# Fitting a nanobody to a strand and loop of an MBG domain

The target, an MBG domain-containing protein from Pseudomonas aeruginosa, poses a mixed chemical problem. The site combines backbone groups along a strand, nonpolar valines, a tyrosine ring and asparagine amides. Covering the nonpolar surface can pay, but any polar group stripped of water needs a new hydrogen-bond partner.

Target sequence: ALLNVIADAKTKVYGDADPSLTYQVSGLKNGDTAGAVLNGGSLSRVAGENVGVYGINQGDLALNSGNYDLSYQGNNLTSA

Starting nanobody sequence: EVQLVESGGGLVQPGGSLRLSCAASGFTFSTSGMAWFRQAPGKEREGVSGILTINGATYYADSVKGRFTISSDNAKNTVYLQMNSLRPEDTAVYYCARNSNDGAITLDEKDYDYWGKGTLVTVSS

Computed backbone of the complex, before any changes:
Amino acid sequence: ALLNVIADAKTKVYGDADPSLTYQVSGLKNGDTAGAVLNGGSLSRVAGENVGVYGINQGDLALNSGNYDLSYQGNNLTSA
Amino acid sequence: EVQLVESGGGLVQPGGSLRLSCAASGFTFSTSGMAWFRQAPGKEREGVSGILTINGATYYADSVKGRFTISSDNAKNTVYLQMNSLRPEDTAVYYCARNSNDGAITLDEKDYDYWGKGTLVTVSS
Repeated sequence: ALLNVIADAKTKVYGDADPSLTYQVSGLKNGDTAGAVLNGGSLSRVAGENVGVYGINQGDLALNSGNYDLSYQGNNLTSA
Repeated sequence: EVQLVESGGGLVQPGGSLRLSCAASGFTFSTSGMAWFRQAPGKEREGVSGILTINGATYYADSVKGRFTISSDNAKNTVYLQMNSLRPEDTAVYYCARNSNDGAITLDEKDYDYWGKGTLVTVSS
């Protein structure tokens, strides 16, 4: 089955700490939970502190189940 | 070898429009942070606009917001800058650049590792 993980868009003000990176999960089957199917890993983002736009990557988030194929859709952290 | 080749510069009257192109080769274009910079005579090079080619996210310097539009065509490995409502202060050599970090765009030239040779835009009556 296809499991979709879609990163949430994030923003910050230049000089502030990064917000926590979050995502949405869809495509769970048979009453499975995201916590059981995923490994508890974290998203990451492209390094940099300058004002700009930085991609949010899958990081070490991965499947913890052989019943799914993972589709990751990234998003962006905008520093303004 | 990374190559960035700008074109589309020229002489235009105030209020006019130009479209710049940057043809890219020698790297994976579809997952890149690409930007336009410009340098007027006697001034420091400044960032104009950037685009993340993977998803189309853009960033603009305040001085060009609403007048310039950056875009990309991943099938052609090309970045465009549509410049409308041109003013004399837009006169500069315009450079295409690639961010050293895939997936980032900034307006700080130190974040860019490859540069084109530039194309001259002159806005004068």

Numbering runs sequentially along each chain, without an antibody scheme. All structures and binding effects here are computed, and only experiments could confirm them.

On the target, G52 to G55 and N76 lie in strands, while V46, A47, N50 and V51 lie in loops. The binder's CDR3 pairs with the strand backbone and reaches the loop residues, and its CDR2 meets target V51, V53 and N76. Each trial is compared with the baseline, the best design so far.

## CDR3 along the strand

Trial 1 makes A104→L, and the predicted affinity falls sharply. Binder A104 rests against target Y54, whereas the leucine variant has no reliable bound pose. The space beside the ring probably fits a methyl group but not a large branched side chain.

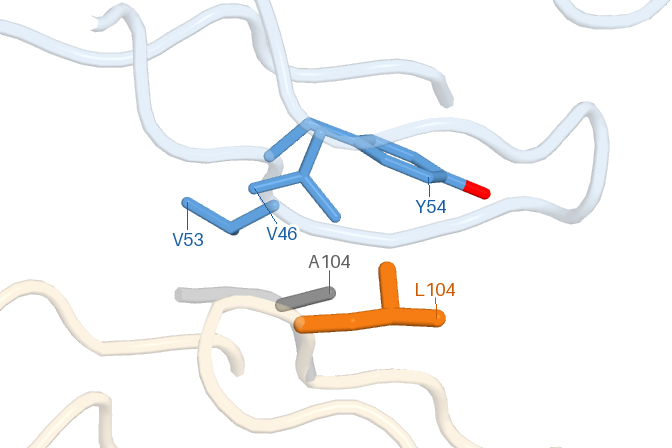
A104→L near target V46, V53 and Y54, with the old side chain gray, the new one orange and target residues blue. Each close-up shows one of several predicted models, with close polar atoms joined by dashes; the discussion ignores those that don't recur across predictions.

In trial 2, the computed effect of I105→Q on binding is strongly unfavorable. Binder I105 makes a backbone-to-backbone hydrogen bond with target V53 and packs against that valine. With glutamine, no convincing complex emerges. Glutamine could offer the same backbone bond, so the likelier problem is a polar amide against a nonpolar surface.

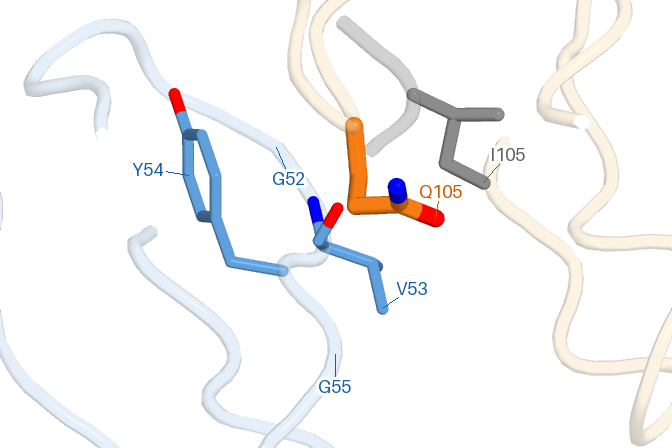
I105→Q, laid onto the earlier design's pose, near target G52, V53, Y54 and G55.

With I105→F in trial 3, the modelled association seems to hold. Phenylalanine keeps both the backbone bond and the packing with target V53, and binder Y59 gains contact with target T78 and A80. Nonpolar character apparently matters more here than exact shape. With no clear gain, the baseline keeps isoleucine.

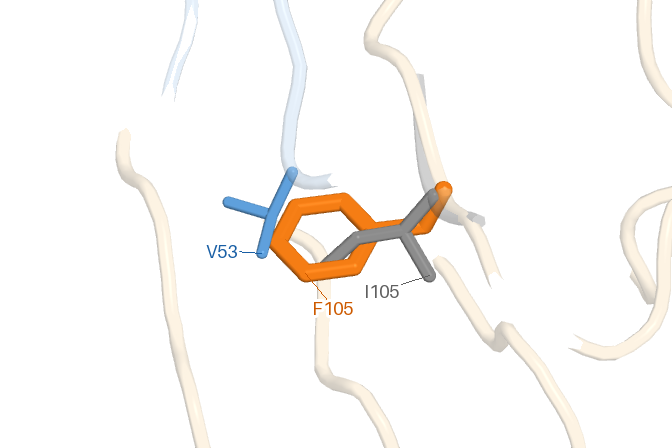
I105→F beside target V53.

## CDR3 at the target loop

Trial 4's N101→Q variant is predicted to bind more tightly than the baseline. Binder N101 hydrogen-bonds to the backbone of target A47. Glutamine keeps that bond and also packs against target V46, plausibly because its extra methylene adds reach and nonpolar surface. Q101 joins the baseline.

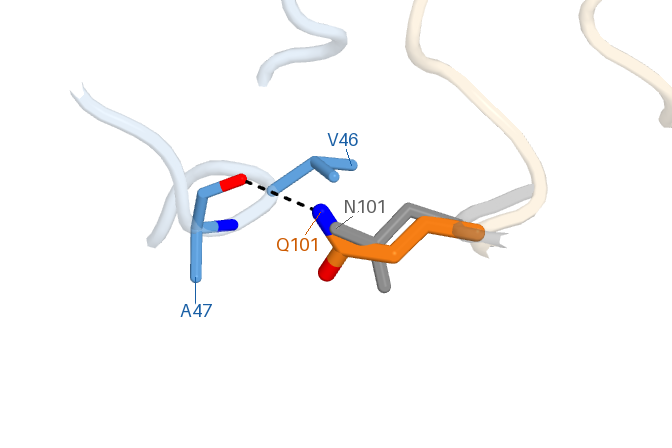
N101→Q beside target V46 and A47.

With D111→S in trial 5, the predicted affinity falls. The binder's aspartate hydrogen-bonds to target N50, which serine only grazes, probably because it is too short. A bond between binder N55 and target N76, seen in the starting design, reappears but does not make up the loss.

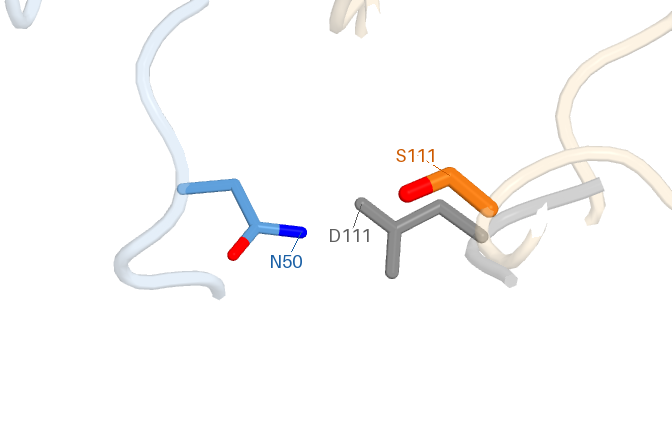
D111→S beside target N50.

## CDR2 and the neighboring strands

Trial 6 combines A57→Y and I105→Y, and the computed effect on binding is strongly unfavorable. Binder A57 lies just within reach of target V53 and N76, and I105 holds V53, but the double mutant has no dependable pose. Tyrosine might crowd position 57 or bury a hydroxyl at 105; this trial cannot tell which.

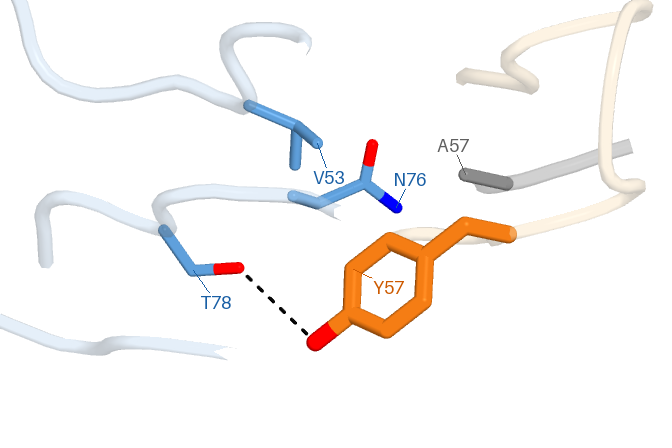
A57→Y near target V53, N76 and T78.

With T58→W in trial 7, the modelled association seems unchanged. Both threonine and tryptophan make only glancing contact with target V53. The side chain probably points away from the interface, where bulk buys nothing, and T58 stays.

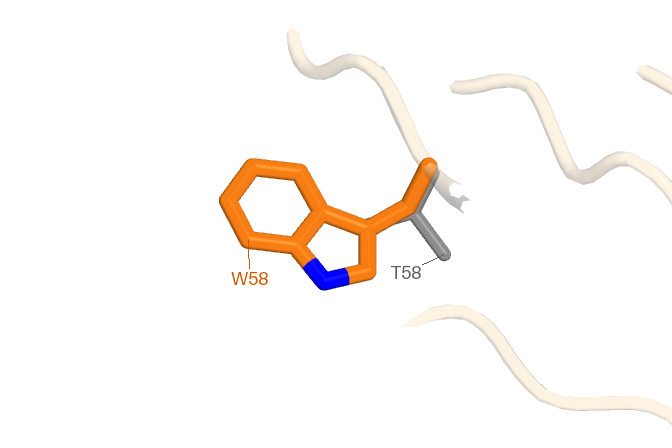
T58→W, with no target residue close enough to be drawn.

Trial 8's N55→D variant is expected to bind much more tightly than the baseline. In this baseline, binder N55 only brushes target N76, whereas aspartate forms a hydrogen bond with it. A carboxylate is a stronger acceptor than a neutral amide, which may secure a bond that came and went with asparagine. D55 is carried forward.

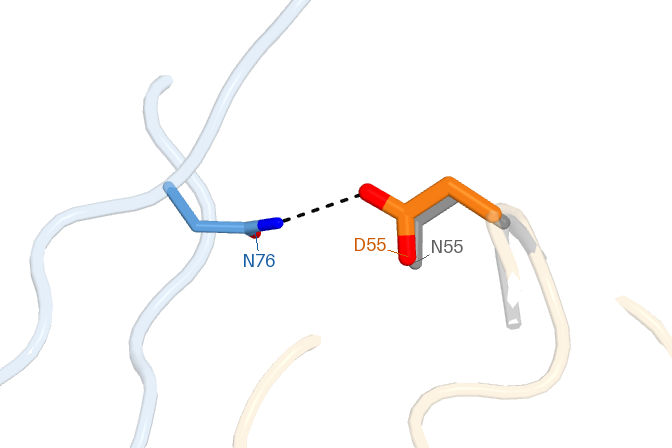
Binder N55→D beside target N76.

## Around target N50, V46 and A47

With D111→H in trial 9, the predicted affinity drops steeply. Histidine lies against target N50 without the aspartate's hydrogen bond. Binder T106 also loses its packing with target Y54, and binder D108 its packing with N50. The ring seems to unsettle its neighbors as well as removing a good acceptor.

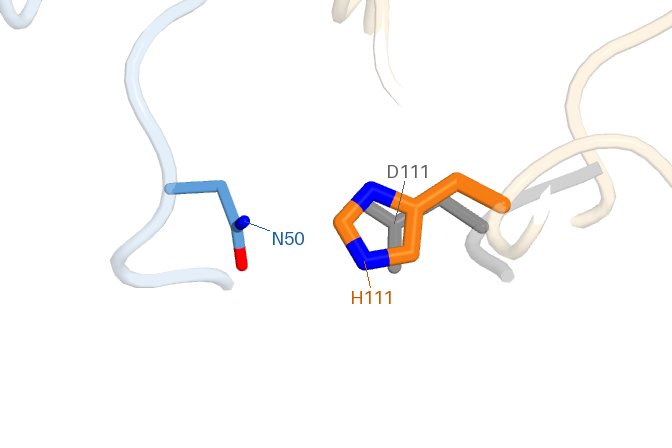
D111→H beside target N50.

Trial 10 pairs Q101→I with K110→E, and the computed effect is unfavorable. Isoleucine has no amide to bond with the backbone of target A47, and it scarcely reaches A47 or V46. Binder K110 has no lasting target contact, while glutamate grazes target N50, and binder D108 loses its bond to N50. Either mutation could be responsible.

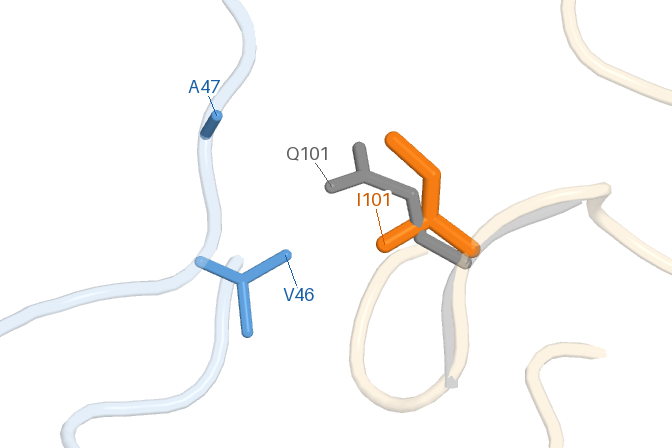
Q101→I beside target V46 and A47.

With T106→D in trial 11, the modelled association seems to hold. Binder T106 packs against target N50 and Y54. Aspartate gives up Y54 but stays against N50 and adds a hydrogen bond to it, while binder D108 loses its packing there. Gains and losses appear to cancel, so threonine remains.

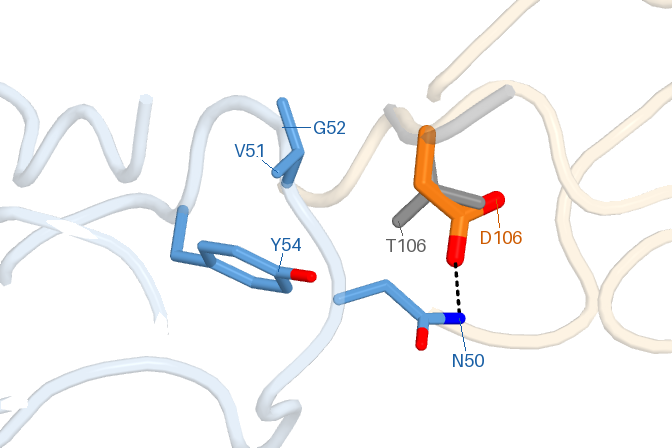
T106→D near target N50, V51, G52 and Y54.

Trial 12's variant, carrying D102→G and D111→E, is predicted to bind far less tightly. Glycine loses the aspartate's faint contact with target V46, and glutamate keeps the bond to target N50. Elsewhere, binder A104 gains packing with V46, but Q101 loses its bond to target A47, Y59 its packing with target V53, and D108 its packing with N50. A more flexible backbone or a longer acid could each shift CDR3 this way.

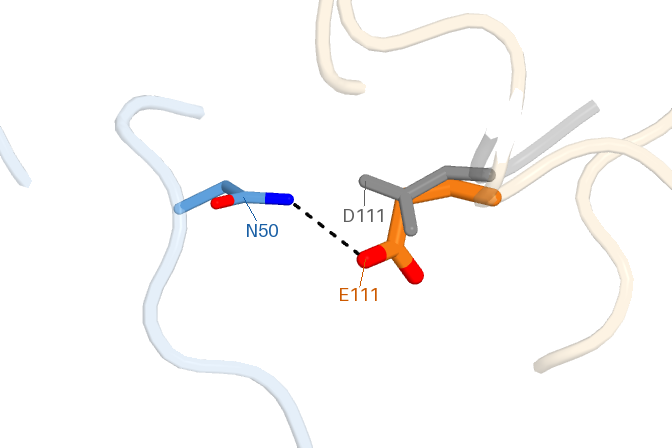
D111→E beside target N50.

Trial 13 repeats D111→S, now with D55 in the binder, and the predicted affinity again falls. Serine once more trades the hydrogen bond to target N50 for a marginal touch. Packing also lapses between binder T106 and target Y54, and between binder D108 and N50. The preference for aspartate thus holds in both backgrounds.

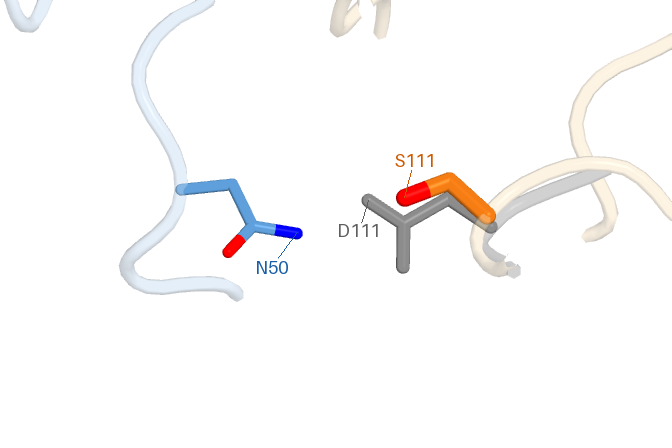
D111→S beside target N50.

In trial 14, Q101→Y with D111→S has a strongly unfavorable computed effect. The baseline's contacts with target V46, A47 and N50 give way to a complex that cannot be placed reliably. Serine alone costs less in this same baseline, so tyrosine probably adds damage, perhaps by being too bulky for the glutamine's place.

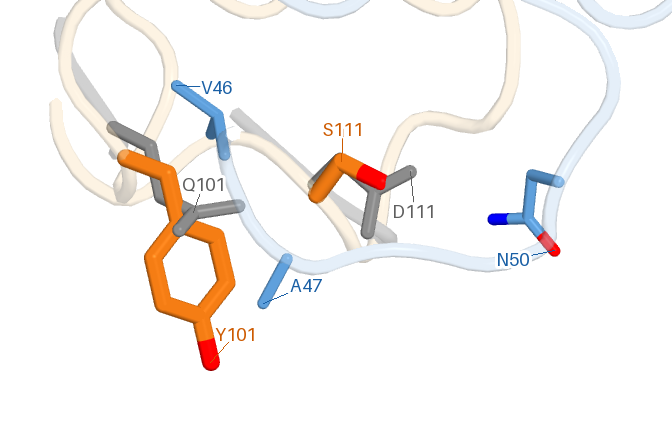
Q101→Y and D111→S near target V46, A47 and N50.

## The flanks and the strand edge

With Y59→R in trial 15, the modelled association seems to deteriorate. Binder Y59 packs against target V51 and V53, and arginine keeps only V51. Binder T106 also loses its packing with target N50 and Y54, and D108 with N50. A long, positively charged side chain may sit poorly beside these valines.

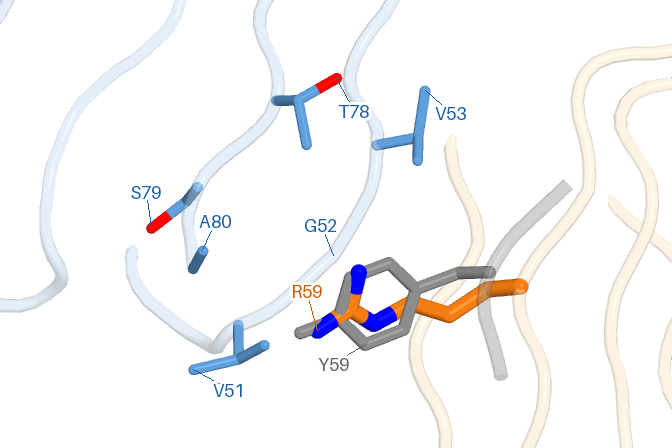
Y59→R near target V51, G52, V53, T78, S79 and A80.

Trial 16's variant, with Y59→L and K110→S, is expected to bind more tightly than the baseline. Leucine gives up the tyrosine's packing and only skims target V51 and G52. Neither lysine nor serine at binder position 110 keeps a steady target contact. The contacts do not explain the gain, and neither mutation can take sole credit. Both enter the baseline.

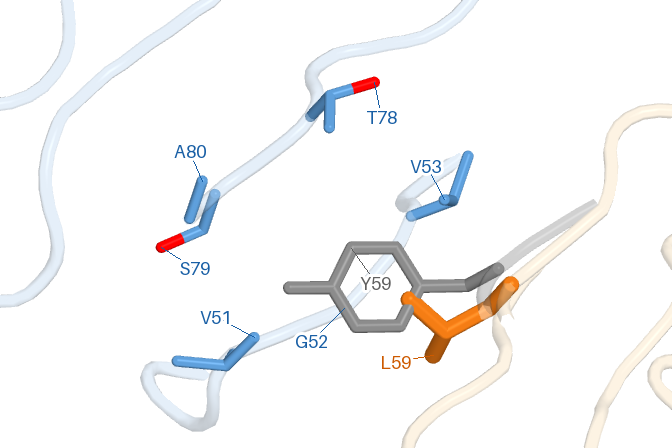
Y59→L near target V51, G52, V53, T78, S79 and A80.

With L52→F and D108→T in trial 17, the predicted affinity falls a long way. Binder L52 packs against target V53, while phenylalanine meets target N76 instead. Threonine stays against target N50 but lacks the aspartate's hydrogen bond, and binder T106 loses its packing with target Y54. Either mutation, or both, could account for the drop.

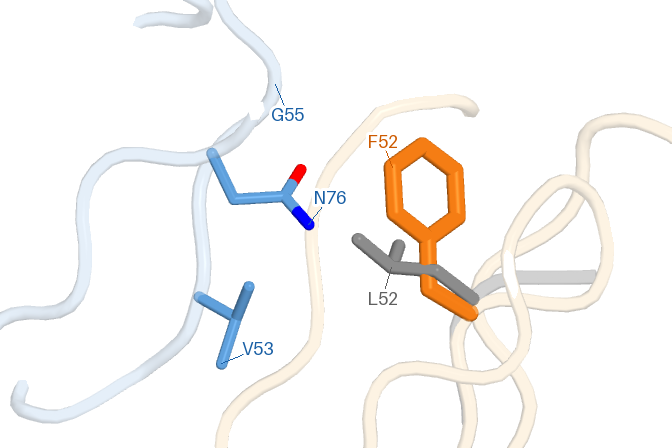
Binder L52→F near target V53, G55 and N76.

In trial 18, the computed effect of G103→L is essentially neutral. Binder G103 makes a backbone-to-backbone hydrogen bond with target G55, and leucine preserves it without adding packing. This position apparently works through its main chain and has room to spare. Glycine stays.

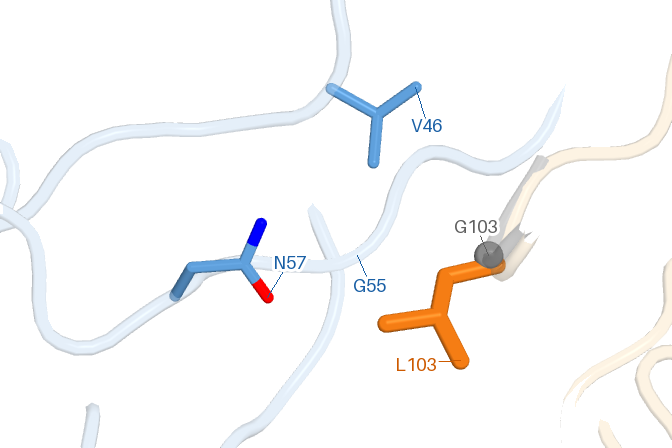
G103→L near target V46, G55 and N57.

With T106→V in trial 19, the modelled association seems to weaken. Valine replaces the threonine's hydroxyl with a methyl group, keeping the packing with target Y54 but losing that with N50. Binder D111 also loses its bond to N50. Since aspartate is tolerated at 106, a polar group here probably helps organize the residues around N50.

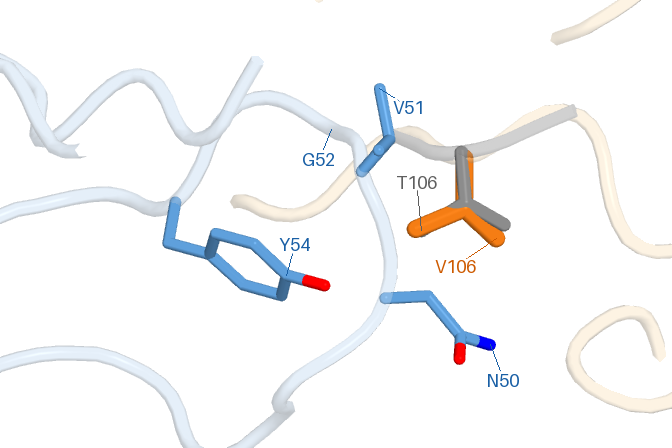
T106→V near target N50, V51, G52 and Y54.

## The resulting interface

The best design is the one from trial 16, carrying N55→D, Y59→L, N101→Q and K110→S. It has a confidently modelled interface and is predicted to bind much more tightly than the starting nanobody.

Final sequence: EVQLVESGGGLVQPGGSLRLSCAASGFTFSTSGMAWFRQAPGKEREGVSGILTIDGATLYADSVKGRFTISSDNAKNTVYLQMNSLRPEDTAVYYCARNSQDGAITLDESDYDYWGKGTLVTVSS

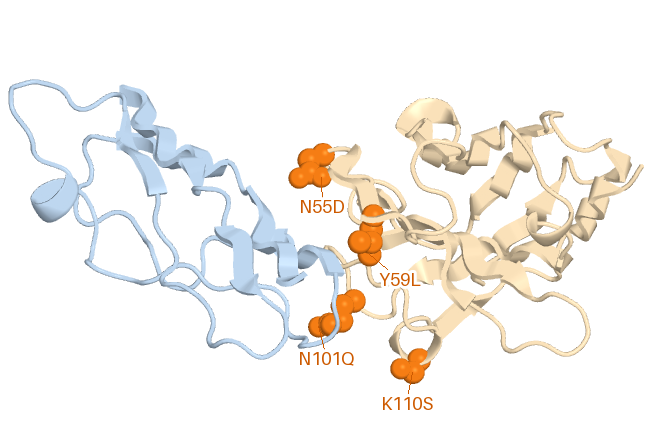
The whole final complex, with the target pale blue, the binder pale orange and side chains that differ from the start as orange spheres.

## What this target wants

The predictions favor a CDR3 that pairs with the target's strand, through backbone bonds from binder 103 to target G55 and from binder 105 to target V53. Position 103 accepts glycine or leucine. Position 104 does best small, as alanine against target Y54, and 105 nonpolar, as isoleucine or phenylalanine. Binder L52 also packs against V53, though it is never varied alone.

Around that core, the predictions favor well-placed polar groups. Glutamine at binder 101 reaches both target V46 and the backbone of A47. Aspartate at binder 55 bonds to target N76 and gives the largest single predicted gain. Target N50 is best served by aspartate at binder 111 and threonine or aspartate at 106, with D108 supplying another bond. Leucine at 59 and serine at 110 are favored as a pair.

The predictions argue against leucine at binder 104, glutamine at 105, valine at 106, arginine at 59, and serine or histidine at 111. Added bulk brings no predicted benefit at 58 or 103, where it finds no new surface to pack against.